Substitutions in a minibinder against a Tudor-knot domain-containing protein

The target was a Tudor-knot domain-containing protein from Strongyloidea, possibly a single domain of it.

Target sequence: MGAKKDMKKYEVNEKVLCKHGQYYYEAKIIEIAEEDGETVYIVHYQGWHKRYDERITASETAEMFLPFTEENVARCKVGLVTFVIM

Starting binder sequence: PRELLRSLISIAKELKRRVMKGQYSNEMIPQTMARINDVMFALASKISGSDFRRIAKIIQSIQATDPDDVAEYVYYVDEFIKAVKETLARN

All structures and outcomes reported here were predicted by computation rather than measured, and real binding may differ.

In round 1, aspartate in place of the binder's Gln60 was predicted to weaken binding greatly. Either residue, in helix 3, only grazed target Gly47 and Val81, but the binder lost the packing of Met33 on target Trp48, along with Ile59 packing and an Asn37 hydrogen bond at target Leu80. A short, charged side chain may have been poorly tolerated beside this largely nonpolar surface. The starting design remained the template, the best design so far and the basis for the next round.

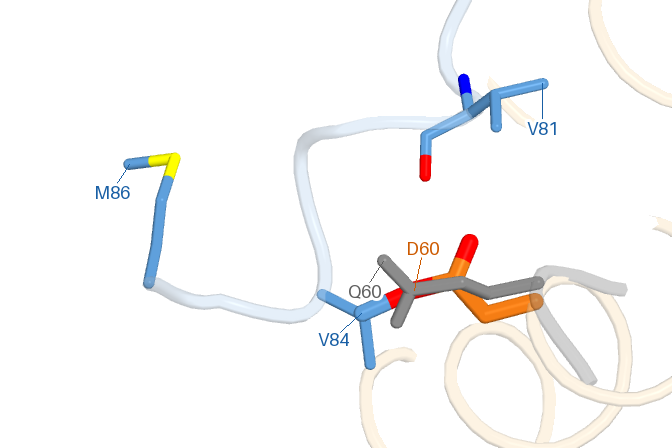
Aspartate in place of Gln60 near target Val81, Val84 and Met86, with the old side chain gray, the new one orange and target residues blue. Only one of the repeated predictions is pictured each time, with dashes for its possible hydrogen bonds; a bond that most other predictions lack is treated as absent in the text.

In round 2, tyrosine in place of Asn37 was predicted to be beneficial. The asparagine, in helix 2, had rested against target Tyr23, Gly79 and Leu80, hydrogen bonding to Tyr23 and the Leu80 backbone. Tyrosine gave up both bonds but kept the packing and reached target Tyr25, suggesting that added aromatic contact outweighed the loss. This variant became the template.

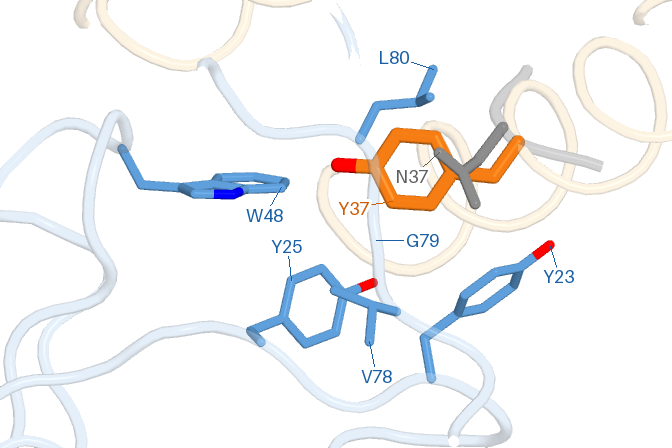
Tyrosine in place of Asn37, with target Tyr23, Tyr25, Gly79 and Leu80.

Round 3 put tyrosine in place of Phe41 in helix 2, with a neutral predicted effect. Both rings lay against target Tyr23 and Leu80. The hydroxyl added a hydrogen bond to the backbone of target Val78, which perhaps only repaid the cost of removing it from water. Phe41 was retained.

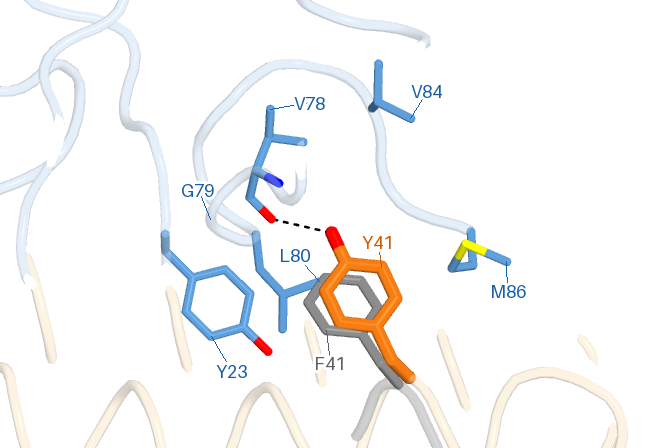
Tyrosine in place of Phe41, with target Tyr23, Val78 and Leu80.

Round 4 combined methionine in place of Phe52, phenylalanine in place of Gln63 and tyrosine in place of Dsp66's aspartate, and was predicted to weaken binding. In helix 3, position 52 lost a marginal contact with target Leu80, while position 63 kept its packing on target Trp48 and its backbone hydrogen bond with His49. In the following loop, Tyr66 met target His49, Arg51 and Tyr52 but forfeited the salt bridge to Arg51. Binder Asn26, Met33 and Pro67 also lost contacts. No single substitution could be blamed, and none was kept.

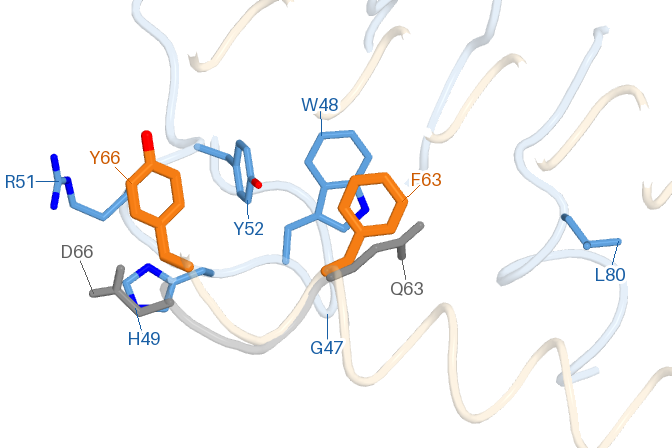
Phenylalanine in place of Gln63 and tyrosine in place of Asp66, with target Trp48, His49, Arg51 and Tyr52.

In round 5, glutamate in place of Asp66 was predicted to be deleterious. The longer acid preserved the contact with target His49 and the salt bridge to Arg51, and also packed against that arginine. The contacts therefore did not explain the result, and aspartate stayed.

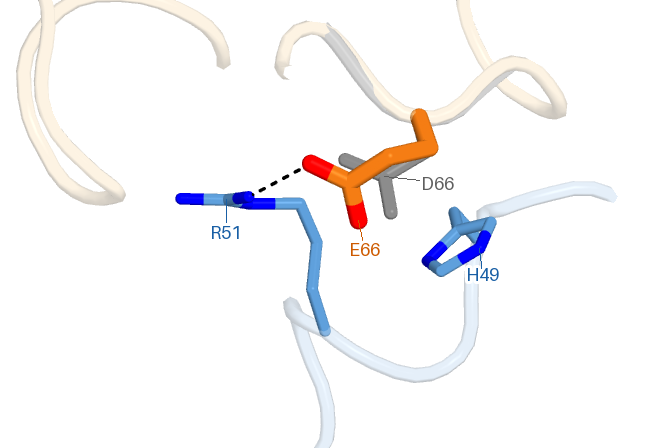
Glutamate in place of Asp66, beside target His49 and Arg51.

Serine in place of Thr65, in round 6, was predicted to be neutral and was not adopted. This loop threonine only brushed target His49, and serine brushed target His49 and Tyr52, so the methyl group apparently contributed little.

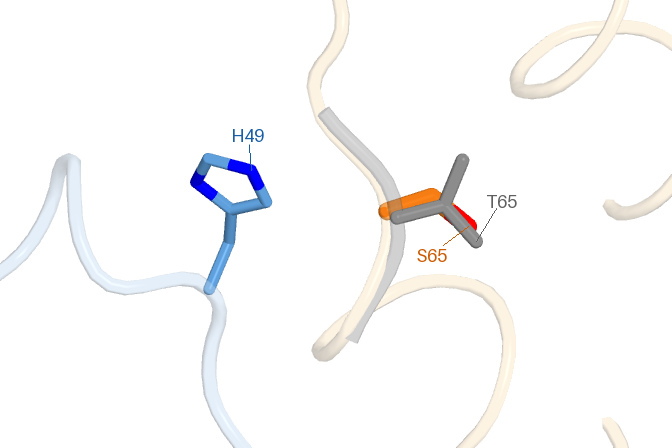
Serine in place of Thr65, beside target His49.

In round 7, phenylalanine in place of Pro30 was predicted to strengthen binding. Proline, in helix 2, had contacted target Trp48 and Tyr52, whereas the phenyl ring also reached His20, Tyr25 and Tyr45. Binder Glu27 gained a hydrogen bond to target His20, and binder Asp66 gained packing on target Arg51. The larger ring probably filled this aromatic pocket more completely, and it entered the template.

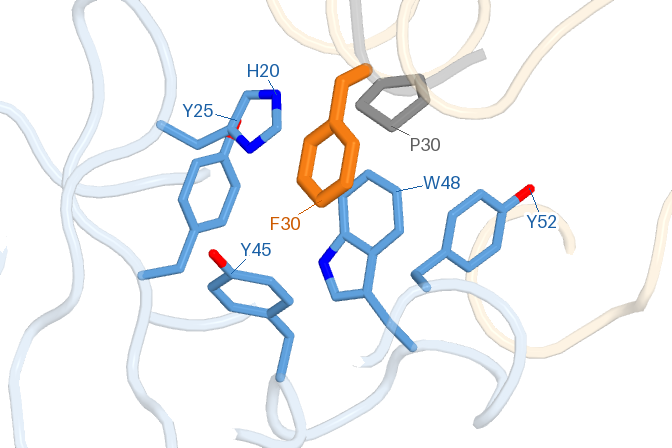
Phenylalanine in place of Pro30, among target His20, Tyr25, Tyr45, Trp48 and Tyr52.

Round 8 tested methionine in place of Ile29, which left predicted binding essentially unchanged. Both hydrophobic side chains leaned from helix 2 onto target Tyr52, a contact that seemed indifferent to their shape. The template kept isoleucine.

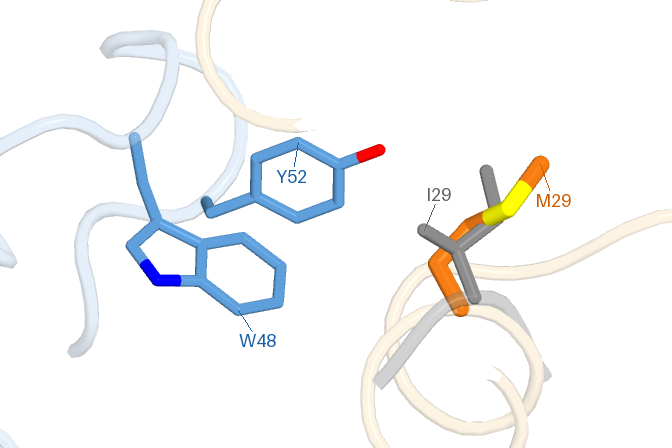
Methionine in place of Ile29, with target Trp48 and Tyr52.

Round 9 brought together methionine in place of Ile29, phenylalanine in place of Met33 and asparagine in place of Tyr37, a set predicted to be beneficial. Position 29 stayed on target Tyr52, while Phe33 contacted both target Trp48 and Tyr52, where methionine had met only Trp48. The restored Asn37 gave up target Tyr25 and Gly79 but recovered its hydrogen bond to the Leu80 backbone.

Elsewhere, binder Phe30 exchanged target Tyr25 for Glu54, binder Ala56 and Gln60 gained packing on target Leu80 and Val84, respectively, and binder Asp66 lost its packing on target Arg51. The new ring at position 33 was a plausible contributor, but it was never tested alone. All three substitutions were carried forward.

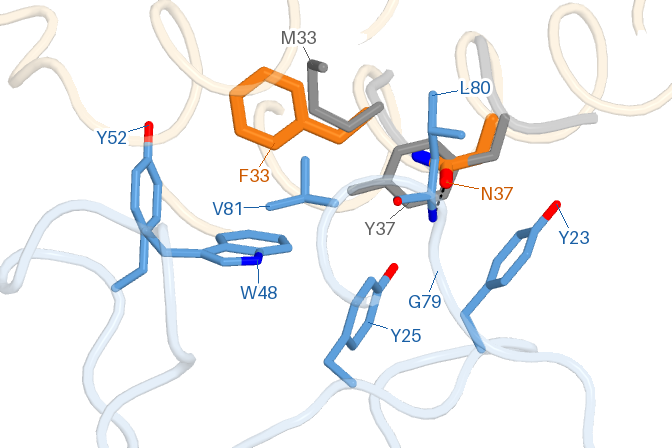
Asparagine in place of Tyr37 and phenylalanine in place of Met33, with target Tyr23, Trp48, Tyr52 and Leu80.

In round 10, phenylalanine in place of the binder's Tyr24 was predicted to be neutral. With or without its hydroxyl, this loop residue made only glancing contact with target Arg51, consistent with a peripheral role. The template was unchanged.

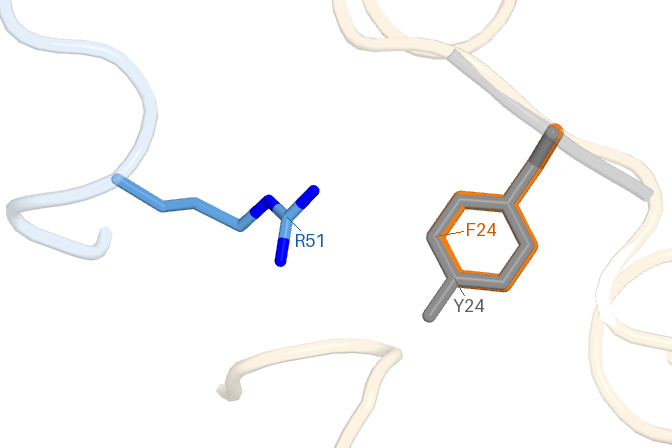
Phenylalanine in place of Tyr24, near target Arg51.

Arginine in place of Phe30, in round 11, was predicted to be strongly deleterious. It hydrogen bonded to target His20 and still lay against His20 and Glu54, but lost target Tyr45, Trp48 and Tyr52. The bond from binder Glu27 to target His20 and a salt bridge from binder Asp38 to target Lys77 also disappeared. Although aromatic pockets often accept cations, this one appeared better served by the phenyl ring, which was retained.

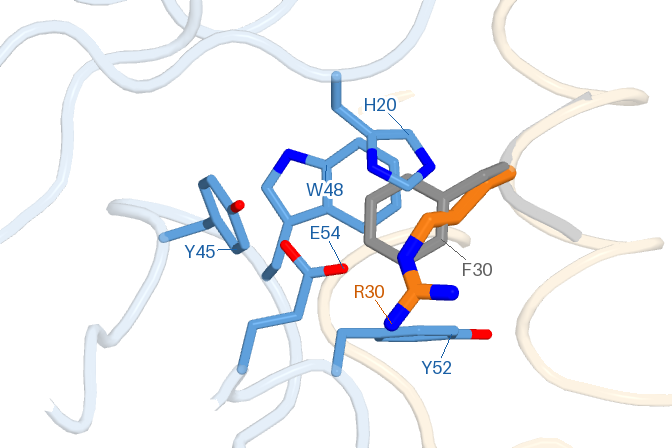
Arginine in place of Phe30, with target His20, Tyr45, Trp48, Tyr52 and Glu54.

In round 12, lysine in place of Ala64 had no appreciable predicted effect and was not kept. Both residues, at the end of helix 3, merely skirted target Gly47, Trp48 and His49. The lysine presumably had room to remain in solvent.

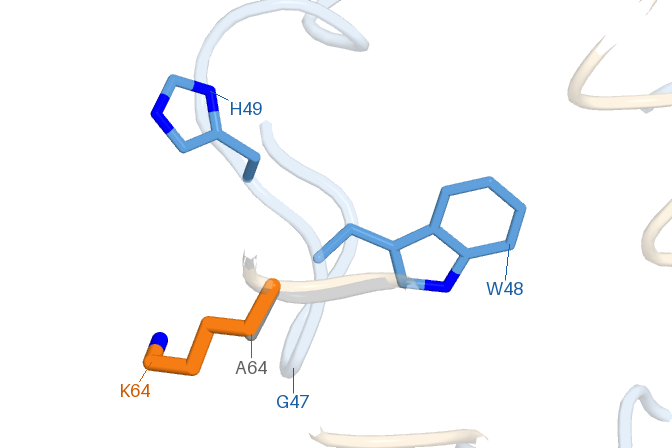
Lysine in place of Ala64, near target Gly47, Trp48 and His49.

Round 13 introduced proline in place of Ala34 and was predicted to weaken binding sharply. Contact with target Tyr23 persisted, but binder Phe33 lost target Tyr52, binder Asn37 its hydrogen bond to target Leu80, and binder Asp38 its salt bridge to target Lys77. Proline lacks the amide hydrogen needed within a helix and may have distorted helix 2. Alanine stayed.

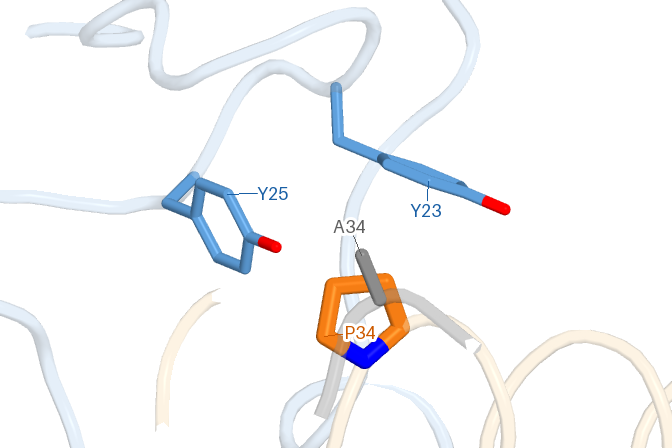
Proline in place of Ala34, beside target Tyr23 and Tyr25.

In round 14, isoleucine in place of Met40 was predicted to be neutral. Either helix 2 residue packed against target Leu80, which also gained a contact from binder Ile59. The two nonpolar side chains seemed interchangeable here, and methionine was retained.

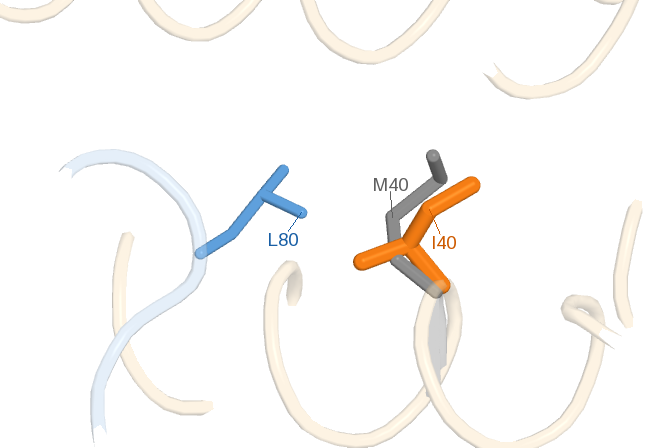
Isoleucine in place of Met40, beside target Leu80.

Glutamate in place of Phe41, in round 15, was predicted to weaken binding. The ring had covered target Tyr23, Gly79, Leu80 and Phe83, whereas glutamate scarcely reached target Tyr23 and Lys77. Binder Asp38 gained packing on target Tyr23, but binder Phe33 and Gln60 lost contacts. Together with the tolerance of tyrosine in round 3, this suggested a need for a large ring against this nonpolar patch. The template stood.

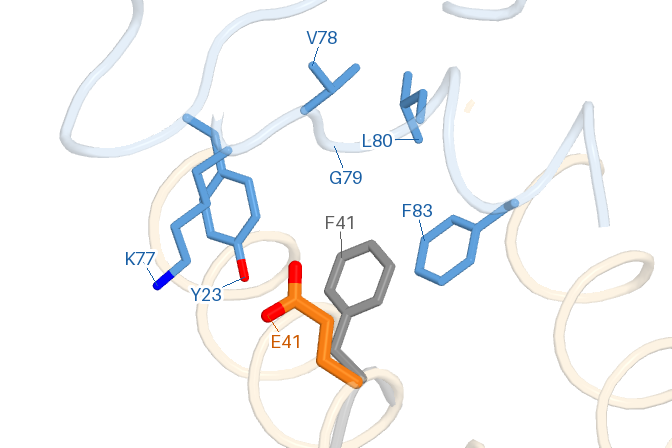
Glutamate in place of Phe41, with target Tyr23, Lys77, Leu80 and Phe83.

In round 16, phenylalanine in place of Asn37 was predicted to be deleterious and was discarded. The ring added target Tyr25, Trp48 and Gly79 but removed the hydrogen bond to the Leu80 backbone. Binder Ile59 gained packing, while binder Phe30, Phe33 and Ala56 lost some. Because tyrosine had been favored in round 2 without that bond, its loss alone was an insufficient explanation. With Phe30 and Phe33 now present, another ring may have crowded the helix face.

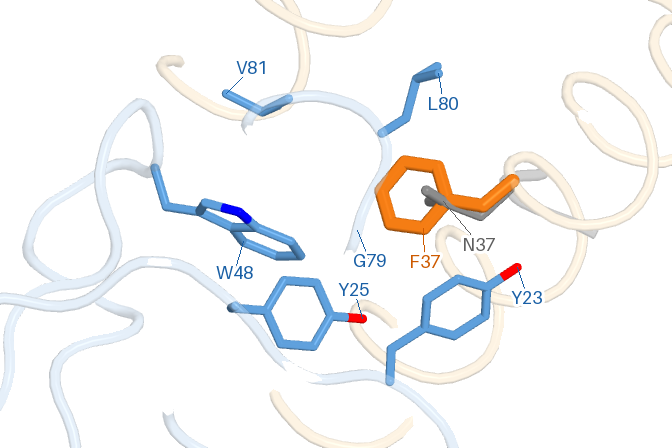
Phenylalanine in place of Asn37, with target Tyr23, Tyr25, Trp48 and Leu80.

Round 17 combined serine in place of Phe33, glutamine in place of Asn37 and methionine in place of Ile59, and weaker binding was predicted. Serine kept target Trp48 but lost Tyr52. Glutamine preserved the asparagine's contacts, adding target Gly79 and a hydrogen bond to Tyr25, while Met59 in helix 3 settled against target Leu80. Binder Gln60 lost its hydrogen bond to the target Gly47 backbone and its packing on Val81 and Ile85. The losses may have outweighed the gains, but individual effects were not separable, and the set was dropped.

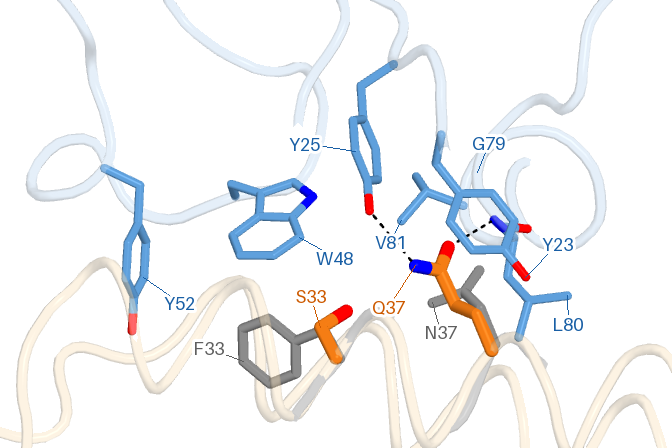
Glutamine in place of Asn37 and serine in place of Phe33, with target Tyr23, Tyr25, Trp48, Tyr52 and Leu80.

In round 18, tyrosine in place of Asp38, valine in place of Ala56 and serine in place of Ala64 were together predicted to be deleterious. The aspartate in helix 2 had hydrogen bonded to target Tyr23 and paired with Lys77, whereas tyrosine only grazed target Tyr23. Valine reached target Val84 as well as Leu80, and position 64 remained marginal. Binder Phe33 and Gln60 again lost contacts. Removal of the aspartate's polar interactions was a possible cause, though not one tested separately. None of the three was kept.

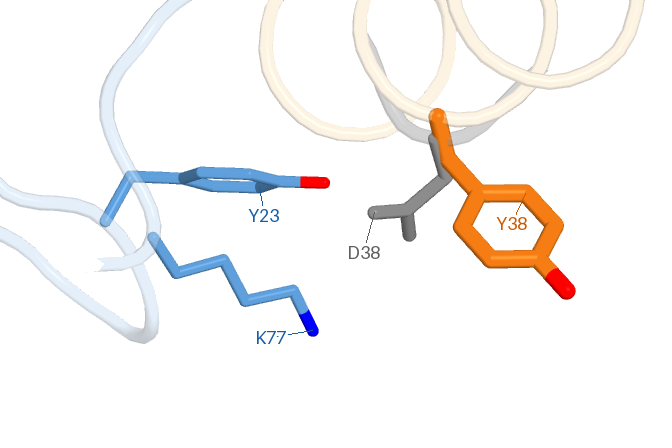
Tyrosine in place of Asp38, with target Tyr23 and Lys77.

The best design overall was the template from round 9, which was predicted to bind far more strongly than the starting design. It carried methionine in place of Ile29, phenylalanine in place of Pro30 and phenylalanine in place of Met33, with position 37 back at asparagine. Its interface was modelled with confidence.

Final binder sequence: PRELLRSLISIAKELKRRVMKGQYSNEMMFQTFARINDVMFALASKISGSDFRRIAKIIQSIQATDPDDVAEYVYYVDEFIKAVKETLARN

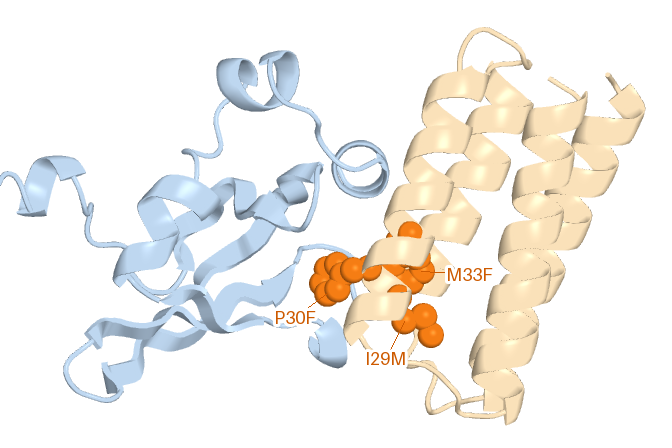
The whole final complex, with the target pale blue, the binder pale orange and side chains that differ from the start as orange spheres.

Overall, the predictions favored a binder whose helix 2 presented large nonpolar side chains to two target surfaces. At the aromatic pocket around target Trp48 and Tyr52, they favored phenylalanine at binder position 30, accepted isoleucine or methionine at 29, and supported phenylalanine at 33 as part of a combination. Around target Tyr23 and Leu80, they favored an aromatic ring at binder position 41, methionine or isoleucine at 40, and asparagine over phenylalanine at 37 once the neighboring rings were present.

Polar residues completed the modelled interface, with binder Asp38 against target Tyr23 and Lys77, binder Gln60 and Gln63 along target Gly47 to His49, and binder Asn26, Asp66 and Asp68 around target Arg51. The predictions disfavored arginine at binder position 30, proline at 34, glutamate at 41 or 66 and aspartate at 60, and were indifferent to the single substitutions tried at the peripheral positions 24, 64 and 65.